# Mutations in a minibinder designed against an acyl-CoA N-acyltransferase

Target, an acyl-CoA N-acyltransferase from Auriculariales sp. MPI-PUGE-AT-0066 (possibly one domain of it): MSNLVVRSATLEDLSAIEELRTAAFDESGDSLRVFPGGLTDPEGLQQFLLERIRKNLSGEDPTVSAQIWMVAEDSVTRKLAAVMRYEKFEDVCAKPQVPIIELPFAGPDSARFFNELTATRRELMGSQLHYYVHLLAAHPRFQRRGAARALMSHLFTIANSEDTTIYLESSQVAVPVYKRLGFKEMGRTIPFPCAPGEELGSVVSTIMIKEPES

Starting design, a 94-residue minibinder: SEVIEELERVRERLKELLEKLKKDELTEEEGIEFAHLMVRLDDLIEELDEEDEEDRERFEKFENELWDAVEGNPVMMRLYKKYAGPGEYKVPGF

In silico complex, binder last:
């Protein structure tokens, strides 16, 4: 049983959100496949990611001002159990796609991955109204306690009331979790960045959607 | 009940492992056992009936004690992530 409180994130949550993201992903896992420069400069990567979260939360970067940040807080321990960042898109194709060329700390395939995520969503959603889940992470301590479900239930309520589809890209291990939450696979995958020695396509992100319910 | 009896057995073994962890005496094999038993404890707590609320509370309190120790230990965090199986998460974004 969990005593989770779902609320909007504030700048006071900044350090806890970064700690949560770090704890949710190991150093040799998905984060380091995207940002291998963190192997040789882990403090630099941490500061880069922390500053991006800060800019998002503060609203000082207008390109991300429409993004909504929610956290689930455990009322017993006062720890953040999970974080979700999502955004409503009226028409993802209203503006031309601006490709990512280079990213600090990124590997040789990371820009391709992010550009393909955007291109695929533009192809599949077109001018269709939808909510896009940018980030959903739960601390290992709370992953079996419905922390991510609590955050997604918040979004389901909003999306259902607005008759709006939810779109996300799932890790392979999370696909069954999203199916239990009512998401369906779109039959489309995107190759995830490879660690050295891995074959492209051995790890994928799976496109999933959830239609609104009456 | 059989669930509560199993919870007590799991808790007793976890108490022993927790003492070893606090003394920095836990072997890798014992760390793997620790991770598996933490998952087992969580599963058993989920099996408790509504009528077992007092038992649920005391076992959840014990589970929080375990996590307080494990979160402070990088080796145990890695072992738990590796052997406890996947949780709910998505690819990190910017």
């Amino acid at each position: 049983m969990s005593n989770l409180v779902v609320r909007s994130a504030t700048l006071e949550d900044l350090s806890a959100i970064e700690e949560l993201r770090t704890a949710a992903f190991d150093e040799s896992g998905d984060s380091l496949r995207v940002f291998p420069g963190g192997l040789t400069d882990p403090e630099g990567l941490q500061q880069f990611l922390l500053e991006r979260i800060r800019k998002n939360l503060s609203g000082e970067d207008p390109t991300v001002s429409a993004q909504i940040w929610m956290v689930a807080e455990d009322s017993v321990t006062r720890k953040l159990a999970a974080v979700m960042r999502y955004e409503k898109f009226e028409d993802v194709c209203a503006k031309p796609q601006v490709p990512i060329i280079e990213l600090p700390f990124a590997g040789p395939d990371s820009a391709r991955f992010f550009n393909e995520l955007t291109a695929t969503r533009r192809e599949l959603m077109g001018s269709q109204l939808h909510y896009y889940v940018h980030l959903l992470a739960a601390h290992p301590r709370f992953q079996r306690r419905g922390a991510a479900r609590a955050l997604m239930s918040h979004l389901f309520t909003i999306a259902n009331s607005e008759d709006t589809t939810i779109y996300l890209e799932s890790s392979q291990v999370a696909v069954p979790v999203y199916k239990r939450l009512g998401f369906k696979e779109m039959g489309r995958t995107i190759p995830f960045p490879c660690a050295p020695g891995e074959e492209l396509g051995s790890v994928v992100s799976t496109i999933m959607i959830k239609e609104p319910e009456s | 009940s059989e669930v509560i009896e199993e919870l007590e057995r799991v808790r007793e073994r976890l108490k022993e492992l927790l003492e070893k962890l606090k003394k920095d005496e836990l072997t890798e094999e014992e760390g793997i056992e620790f991770a598996h038993l933490m998952v087992r404890l969580d599963d058993l707590i989920e099996e408790l009936d509504e009528e077992d609320e007092e038992d649920r509370e005391r076992f959840e309190k014990f589970e929080n004690e375990l996590w307080d120790a494990v979160e402070g230990n990088p080796v145990m965090m890695r072992l738990y992530k590796k052997y406890a199986g996947p949780g709910e998460y998505k690819v990190p974004g910017f």

The site had two main parts. Helices 2 to 4 of the starting binder lay against a basic target loop containing H139, P140, R141, R144 and R145. The binder's C-terminal loop ran past target strand residues V133, H134 and L136, and ended with binder F94 among target F35, F48, R52, L103 and F114. All structures and outcomes here came from computational prediction, not from experiment. Each step mutated the best design so far and was compared with it.

Step 1. Together, E60R and E71D in helix 3 left predicted binding about the same and were not kept. Position 60 exchanged a hydrogen bond to the backbone of target M1 for packing against target R145, close to its like charge. The shorter D71 retained the salt bridge to target R141 but lost target K79 and H139, suggesting that those two contacts were dispensable.

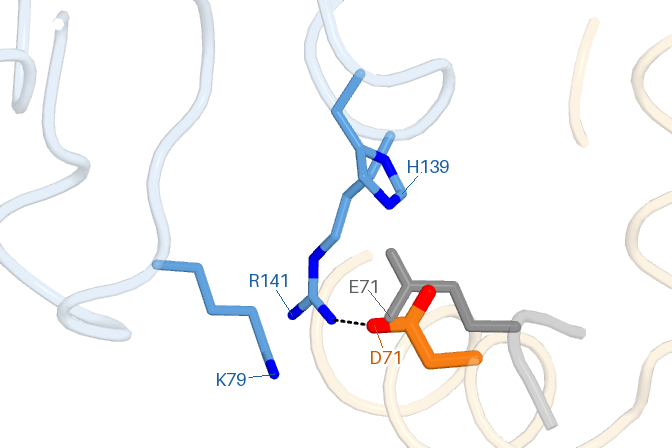
E71D beside target K79, H139 and R141, with the old side chain gray, the new one orange and target residues blue. Only one of the repeated predictions is pictured each time, with dashes for its possible hydrogen bonds; a bond that most other predictions lack is treated as absent in the text.

Step 2. K90W, in the C-terminal loop, made no real difference to the score and was set aside. The lysine had formed a salt bridge with target E169, packed on target V133 and H134, and hydrogen-bonded to the backbone of target V133 and L136. Tryptophan replaced all this with packing on target F25, so the lysine's network appeared replaceable.

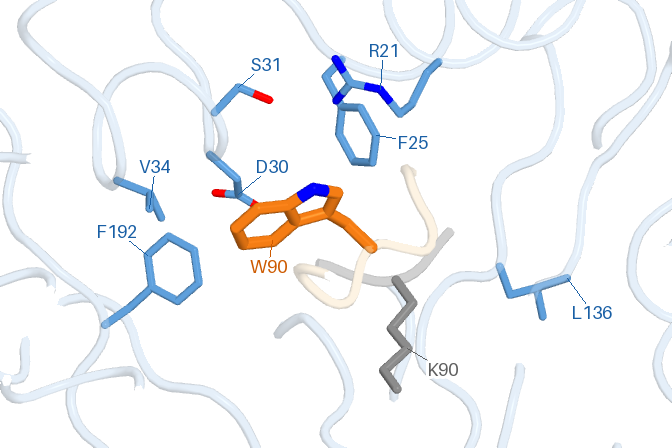
K90W with target F25, L136 and F192 among the surrounding residues.

Step 3. E71L, in helix 3, was predicted to impair binding and was discarded. The model could no longer place the binder reliably. Leucine cannot form the glutamate's salt bridges to target K79 and R141. Since aspartate had been tolerated in step 1, a carboxylate able to reach R141 was probably what mattered.

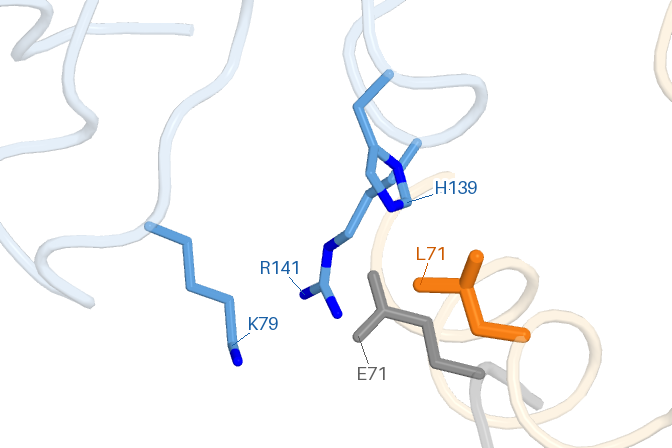
E71L near target K79, H139 and R141.

Step 4. Combining K81L in helix 4 with loop mutation K90E weakened predicted binding, and neither was retained. No dependable pose emerged. Leucine could not reproduce the hydrogen bond from binder K81 to the backbone of target A23, and E90 put an acid where lysine had paired with target E169. Either change could have been responsible.

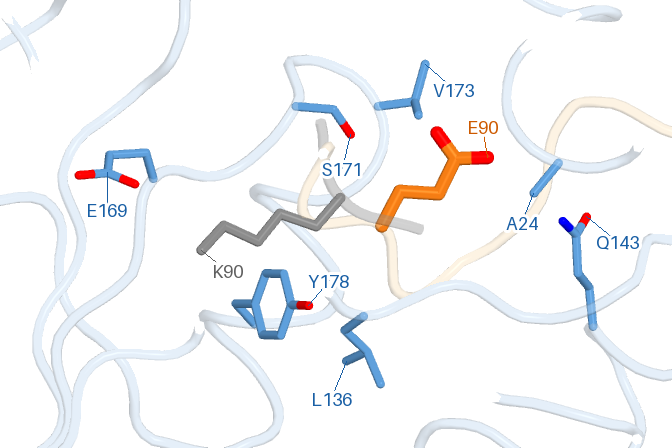
K90E with target L136, E169, S171 and Y178 among the residues shown.

Step 5. Loop mutation E88F scored about level and was not adopted. The glutamate had had no stable target partner, whereas phenylalanine packed against target A148 and V177. Binder K90 meanwhile lost its packing on target V133, and the added hydrophobic contact brought no net predicted gain.

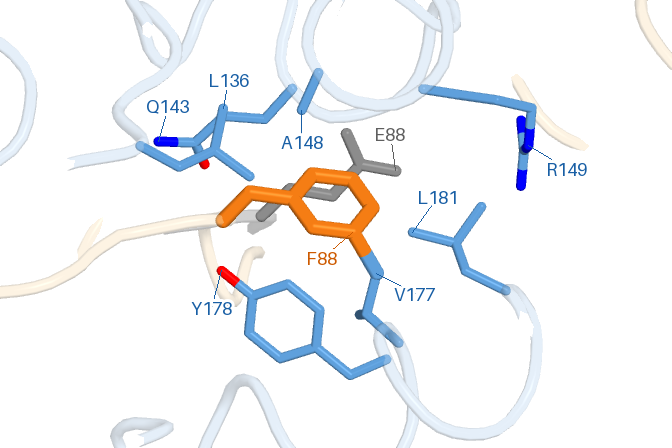
E88F near target L136, A148, V177 and Y178.

Step 6. K90N, in the loop, was predicted to improve binding and became the best design so far. Asparagine gave up the lysine's hydrogen bonds and its salt bridge to target E169, and simply packed on target L136. The shorter contact list did not explain the gain, although a small neutral side chain may have fitted beside the strand more easily than lysine or tryptophan.

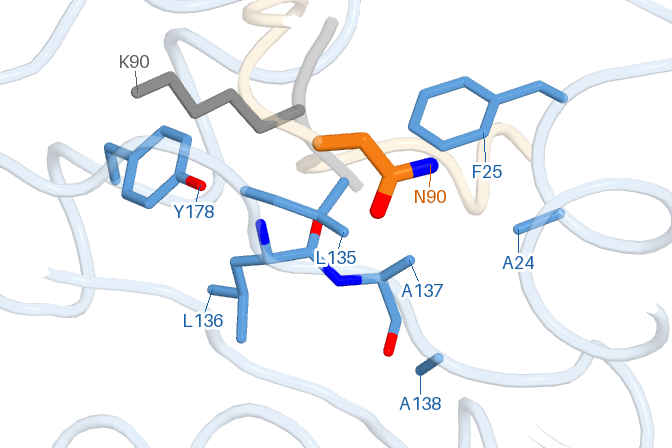
K90N beside target F25, L135, L136 and Y178.

Step 7. Predicted binding was weaker with K81V in helix 4, so the lysine stayed. Valine still packed on target E27 and P140 but lost the hydrogen bond to the backbone of target A23. Losing a positive charge near the acidic E27 may have contributed, as may valine's poor helix propensity.

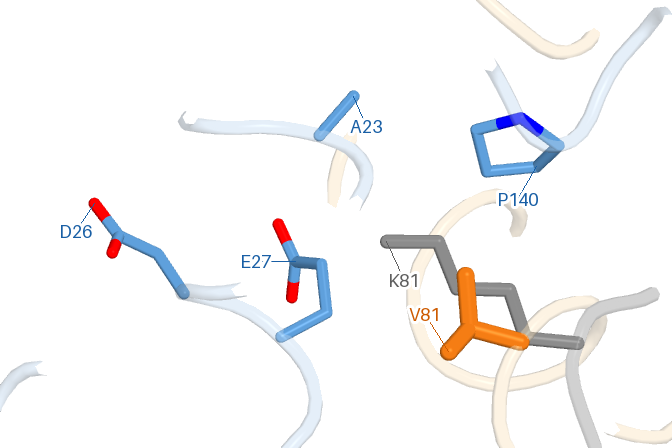
K81V with target A23, D26, E27 and P140.

Step 8. The pairing of M77F in helix 4 with loop mutation P86Q was superior by the score, and both were carried forward. Methionine had packed on target P140, and the phenylalanine ring covered target H139 as well. Proline had by then no steady contact, while Q86 made a backbone hydrogen bond to target Q143. Binder D42 gained a salt bridge to target R145, whereas binder E71 lost target K79 and binder K81 lost its bond to target A23. The gain could not be assigned to either mutation alone.

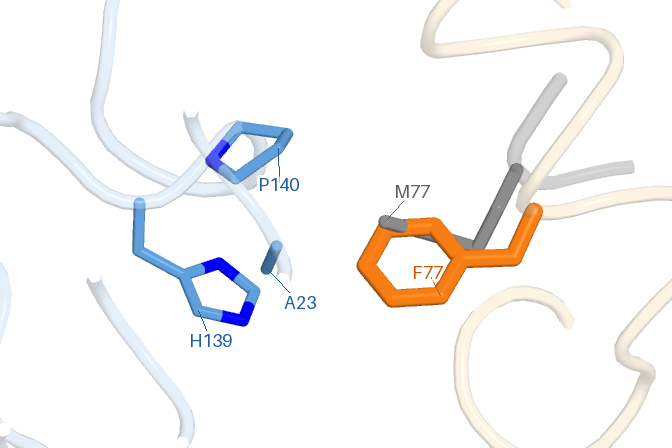
M77F beside target A23, H139 and P140.

Step 9. With D42W in helix 2 and D68Q in helix 3, predicted binding was far weaker, and the pair was dropped. The binder's placement became uncertain. The aspartates had formed salt bridges to target R145 and R141, respectively, so removing two acids from this basic surface was a plausible cause. The bulk of tryptophan may also have interfered.

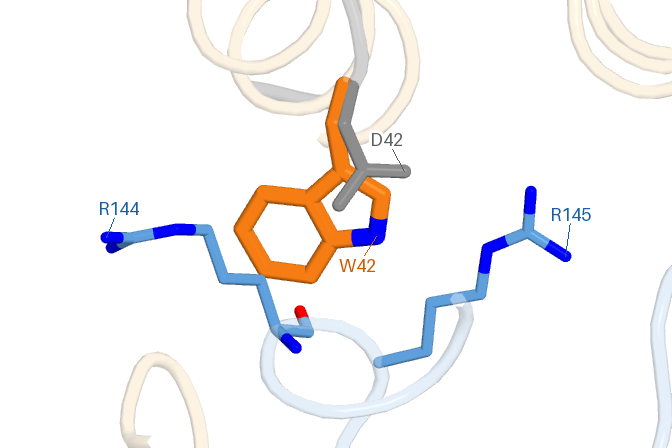
D42W near target R144 and R145, with the variant laid onto the earlier design's pose.

Step 10. N64I in helix 3 plus K81E in helix 4 proved far inferior by the score and was rejected. The prediction did not settle on a reliable complex. Isoleucine could not supply the asparagine's hydrogen bond to target R141, and E81 put a negative charge where lysine had packed on target E27 and P140. Both were plausible liabilities, but they were not tested separately.

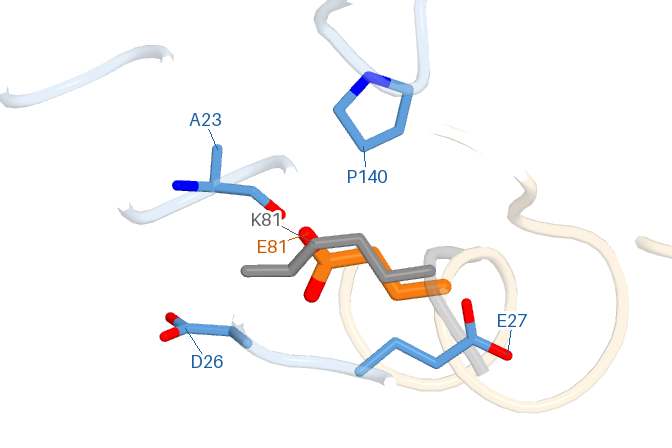
K81E near target A23, D26, E27 and P140.

Step 11. Loop mutation Y89G had little effect on predicted binding and was not kept. Tyrosine had packed on target F25, while glycine only grazed target L136, A174 and Y178. Binder E88 gained packing on target Q143, but binder D42, V91 and F94 each lost a contact. The ring appeared nonessential in this background.

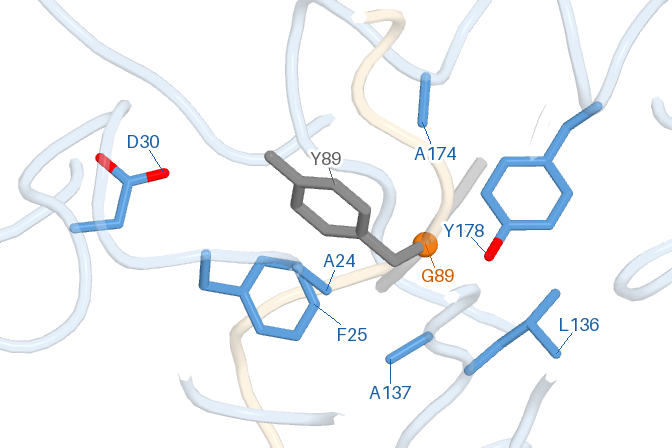
Y89G with target F25, L136, A174 and Y178 among its neighbors.

Step 12. The score hardly moved with R78T in helix 4, and arginine was retained. Its salt bridge to target E27 gave way to marginal contact from the shorter threonine, implying that this ion pair contributed little.

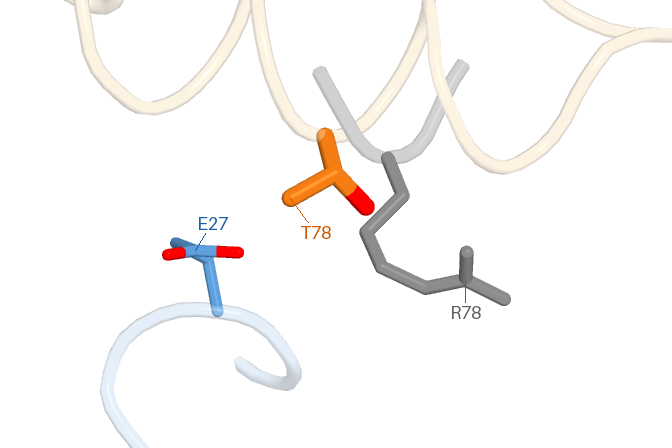
R78T and target E27.

Step 13. R56K, in helix 3, was neutral for predicted binding and was left out. Both basic side chains merely brushed target M1, consistent with a peripheral position.

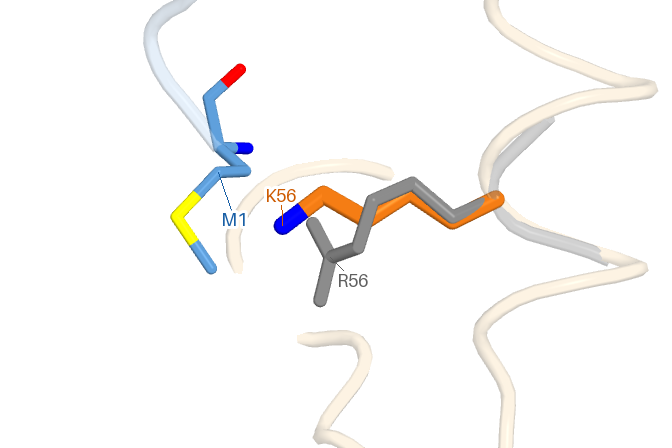
R56K and target M1.

Step 14. Loop mutations E88L and Y89G together left the score essentially unchanged and were not adopted. Leucine turned the glutamate's faint contacts into packing on target A138, Q143, A148 and V177. Position 89 traded packing on target F25 for a backbone hydrogen bond to target S171. Binder N90 gained a hydrogen bond to the backbone of target L136, and binder G93 lost one to target R85. As in step 5, a hydrophobic residue at 88 came with no net gain.

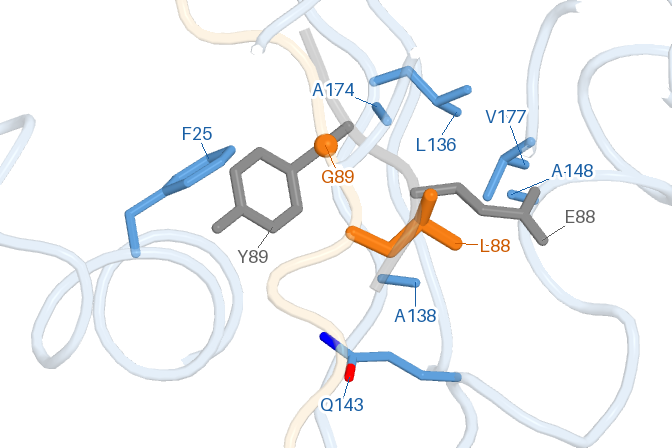
E88L and Y89G with target F25, A138, Q143, A148 and V177.

Step 15. E63R, in helix 3, was predicted to improve binding greatly and became the best design so far. Glutamate had formed a salt bridge with target R145. Arginine packed on that residue and hydrogen-bonded to the backbone of target R141, despite lying near both positive charges. Binder E60 took over the R145 salt bridge, binder Y80 gained a hydrogen bond to target R144, and binder E88 paired with target R21, while binder K81 lost contact with target E27. The new backbone bond and this wider rearrangement apparently outweighed the repulsion.

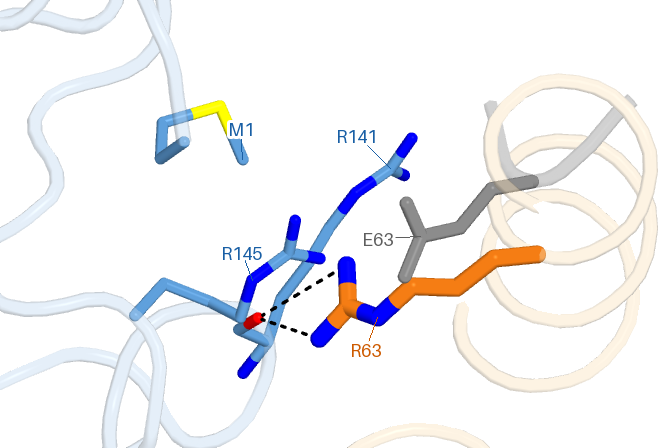
E63R near target M1, R141 and R145.

Step 16. Predicted binding held steady with K82H in helix 4 and V91L in the loop, and neither was carried forward. Position 82 exchanged packing on target E27 for a hydrogen bond to target S28. Leucine kept the valine's contact with target F192 and added target D30, F113 and S171, yet the pair's extra contacts did not raise the score.

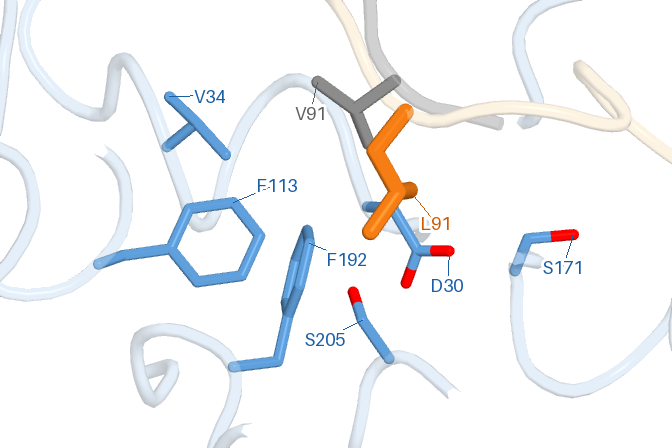
V91L with target D30, F113, S171 and F192.

Step 17. A84W, in helix 4, was inferior by the score, so alanine remained. Its backbone hydrogen bond to target R144 disappeared, and tryptophan made only glancing contact with target Q143. Binder K81 regained target E27, but binder G87 lost its backbone bond to target Q143 and binder E88 its salt bridge to target R21. The bulky ring may have displaced the adjoining loop.

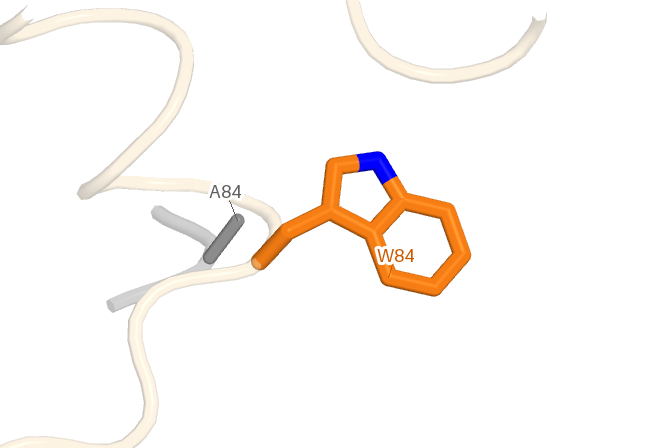
A84W, with no target residue close enough to be drawn.

The best design overall came from step 15 and carried E63R, M77F, P86Q and K90N. Its predicted binding was far stronger than that of the starting design, and its interface was modelled with confidence.

Final design: SEVIEELERVRERLKELLEKLKKDELTEEEGIEFAHLMVRLDDLIEELDEEDEEDRERFEKFRNELWDAVEGNPVMFRLYKKYAGQGEYNVPGF

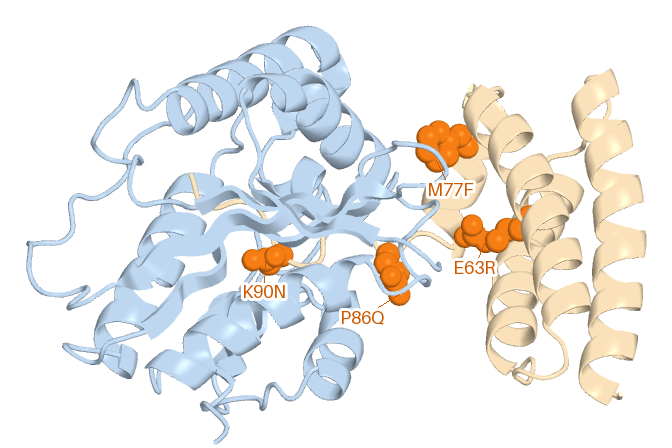
The whole final complex, with the target pale blue, the binder pale orange and side chains that differ from the start shown as orange spheres.

Against the target's basic loop, the predictions favored a mixture of charge pairing, hydrogen bonding and aromatic packing. An acid at binder position 71 engaged target R141 alongside binder N64 and D68, while binder E60 paired with target R145 and arginine at 63 reached the R141 backbone. Binder W67, F77 and Y80 covered target P140, with lysine preferred at 81 and the small alanine at 84.

In the binder's C-terminal loop, the predictions favored a compact polar residue at 90, where asparagine ultimately hydrogen-bonded to target Y178 and the backbone of target V133, H134 and L136. Binder Q86 and G87 held target Q143 through backbone bonds, and binder F94, never varied, stayed in its largely aromatic pocket. Binder Y89 packed extensively in the final model, although glycine had been tolerated earlier. Larger or more hydrophobic residues at binder positions 88 and 91 offered no predicted advantage. The predictions argued against a hydrophobic residue at 71, loss of lysine at 81, bulk at 84, and replacing the acids at 42 and 68 together.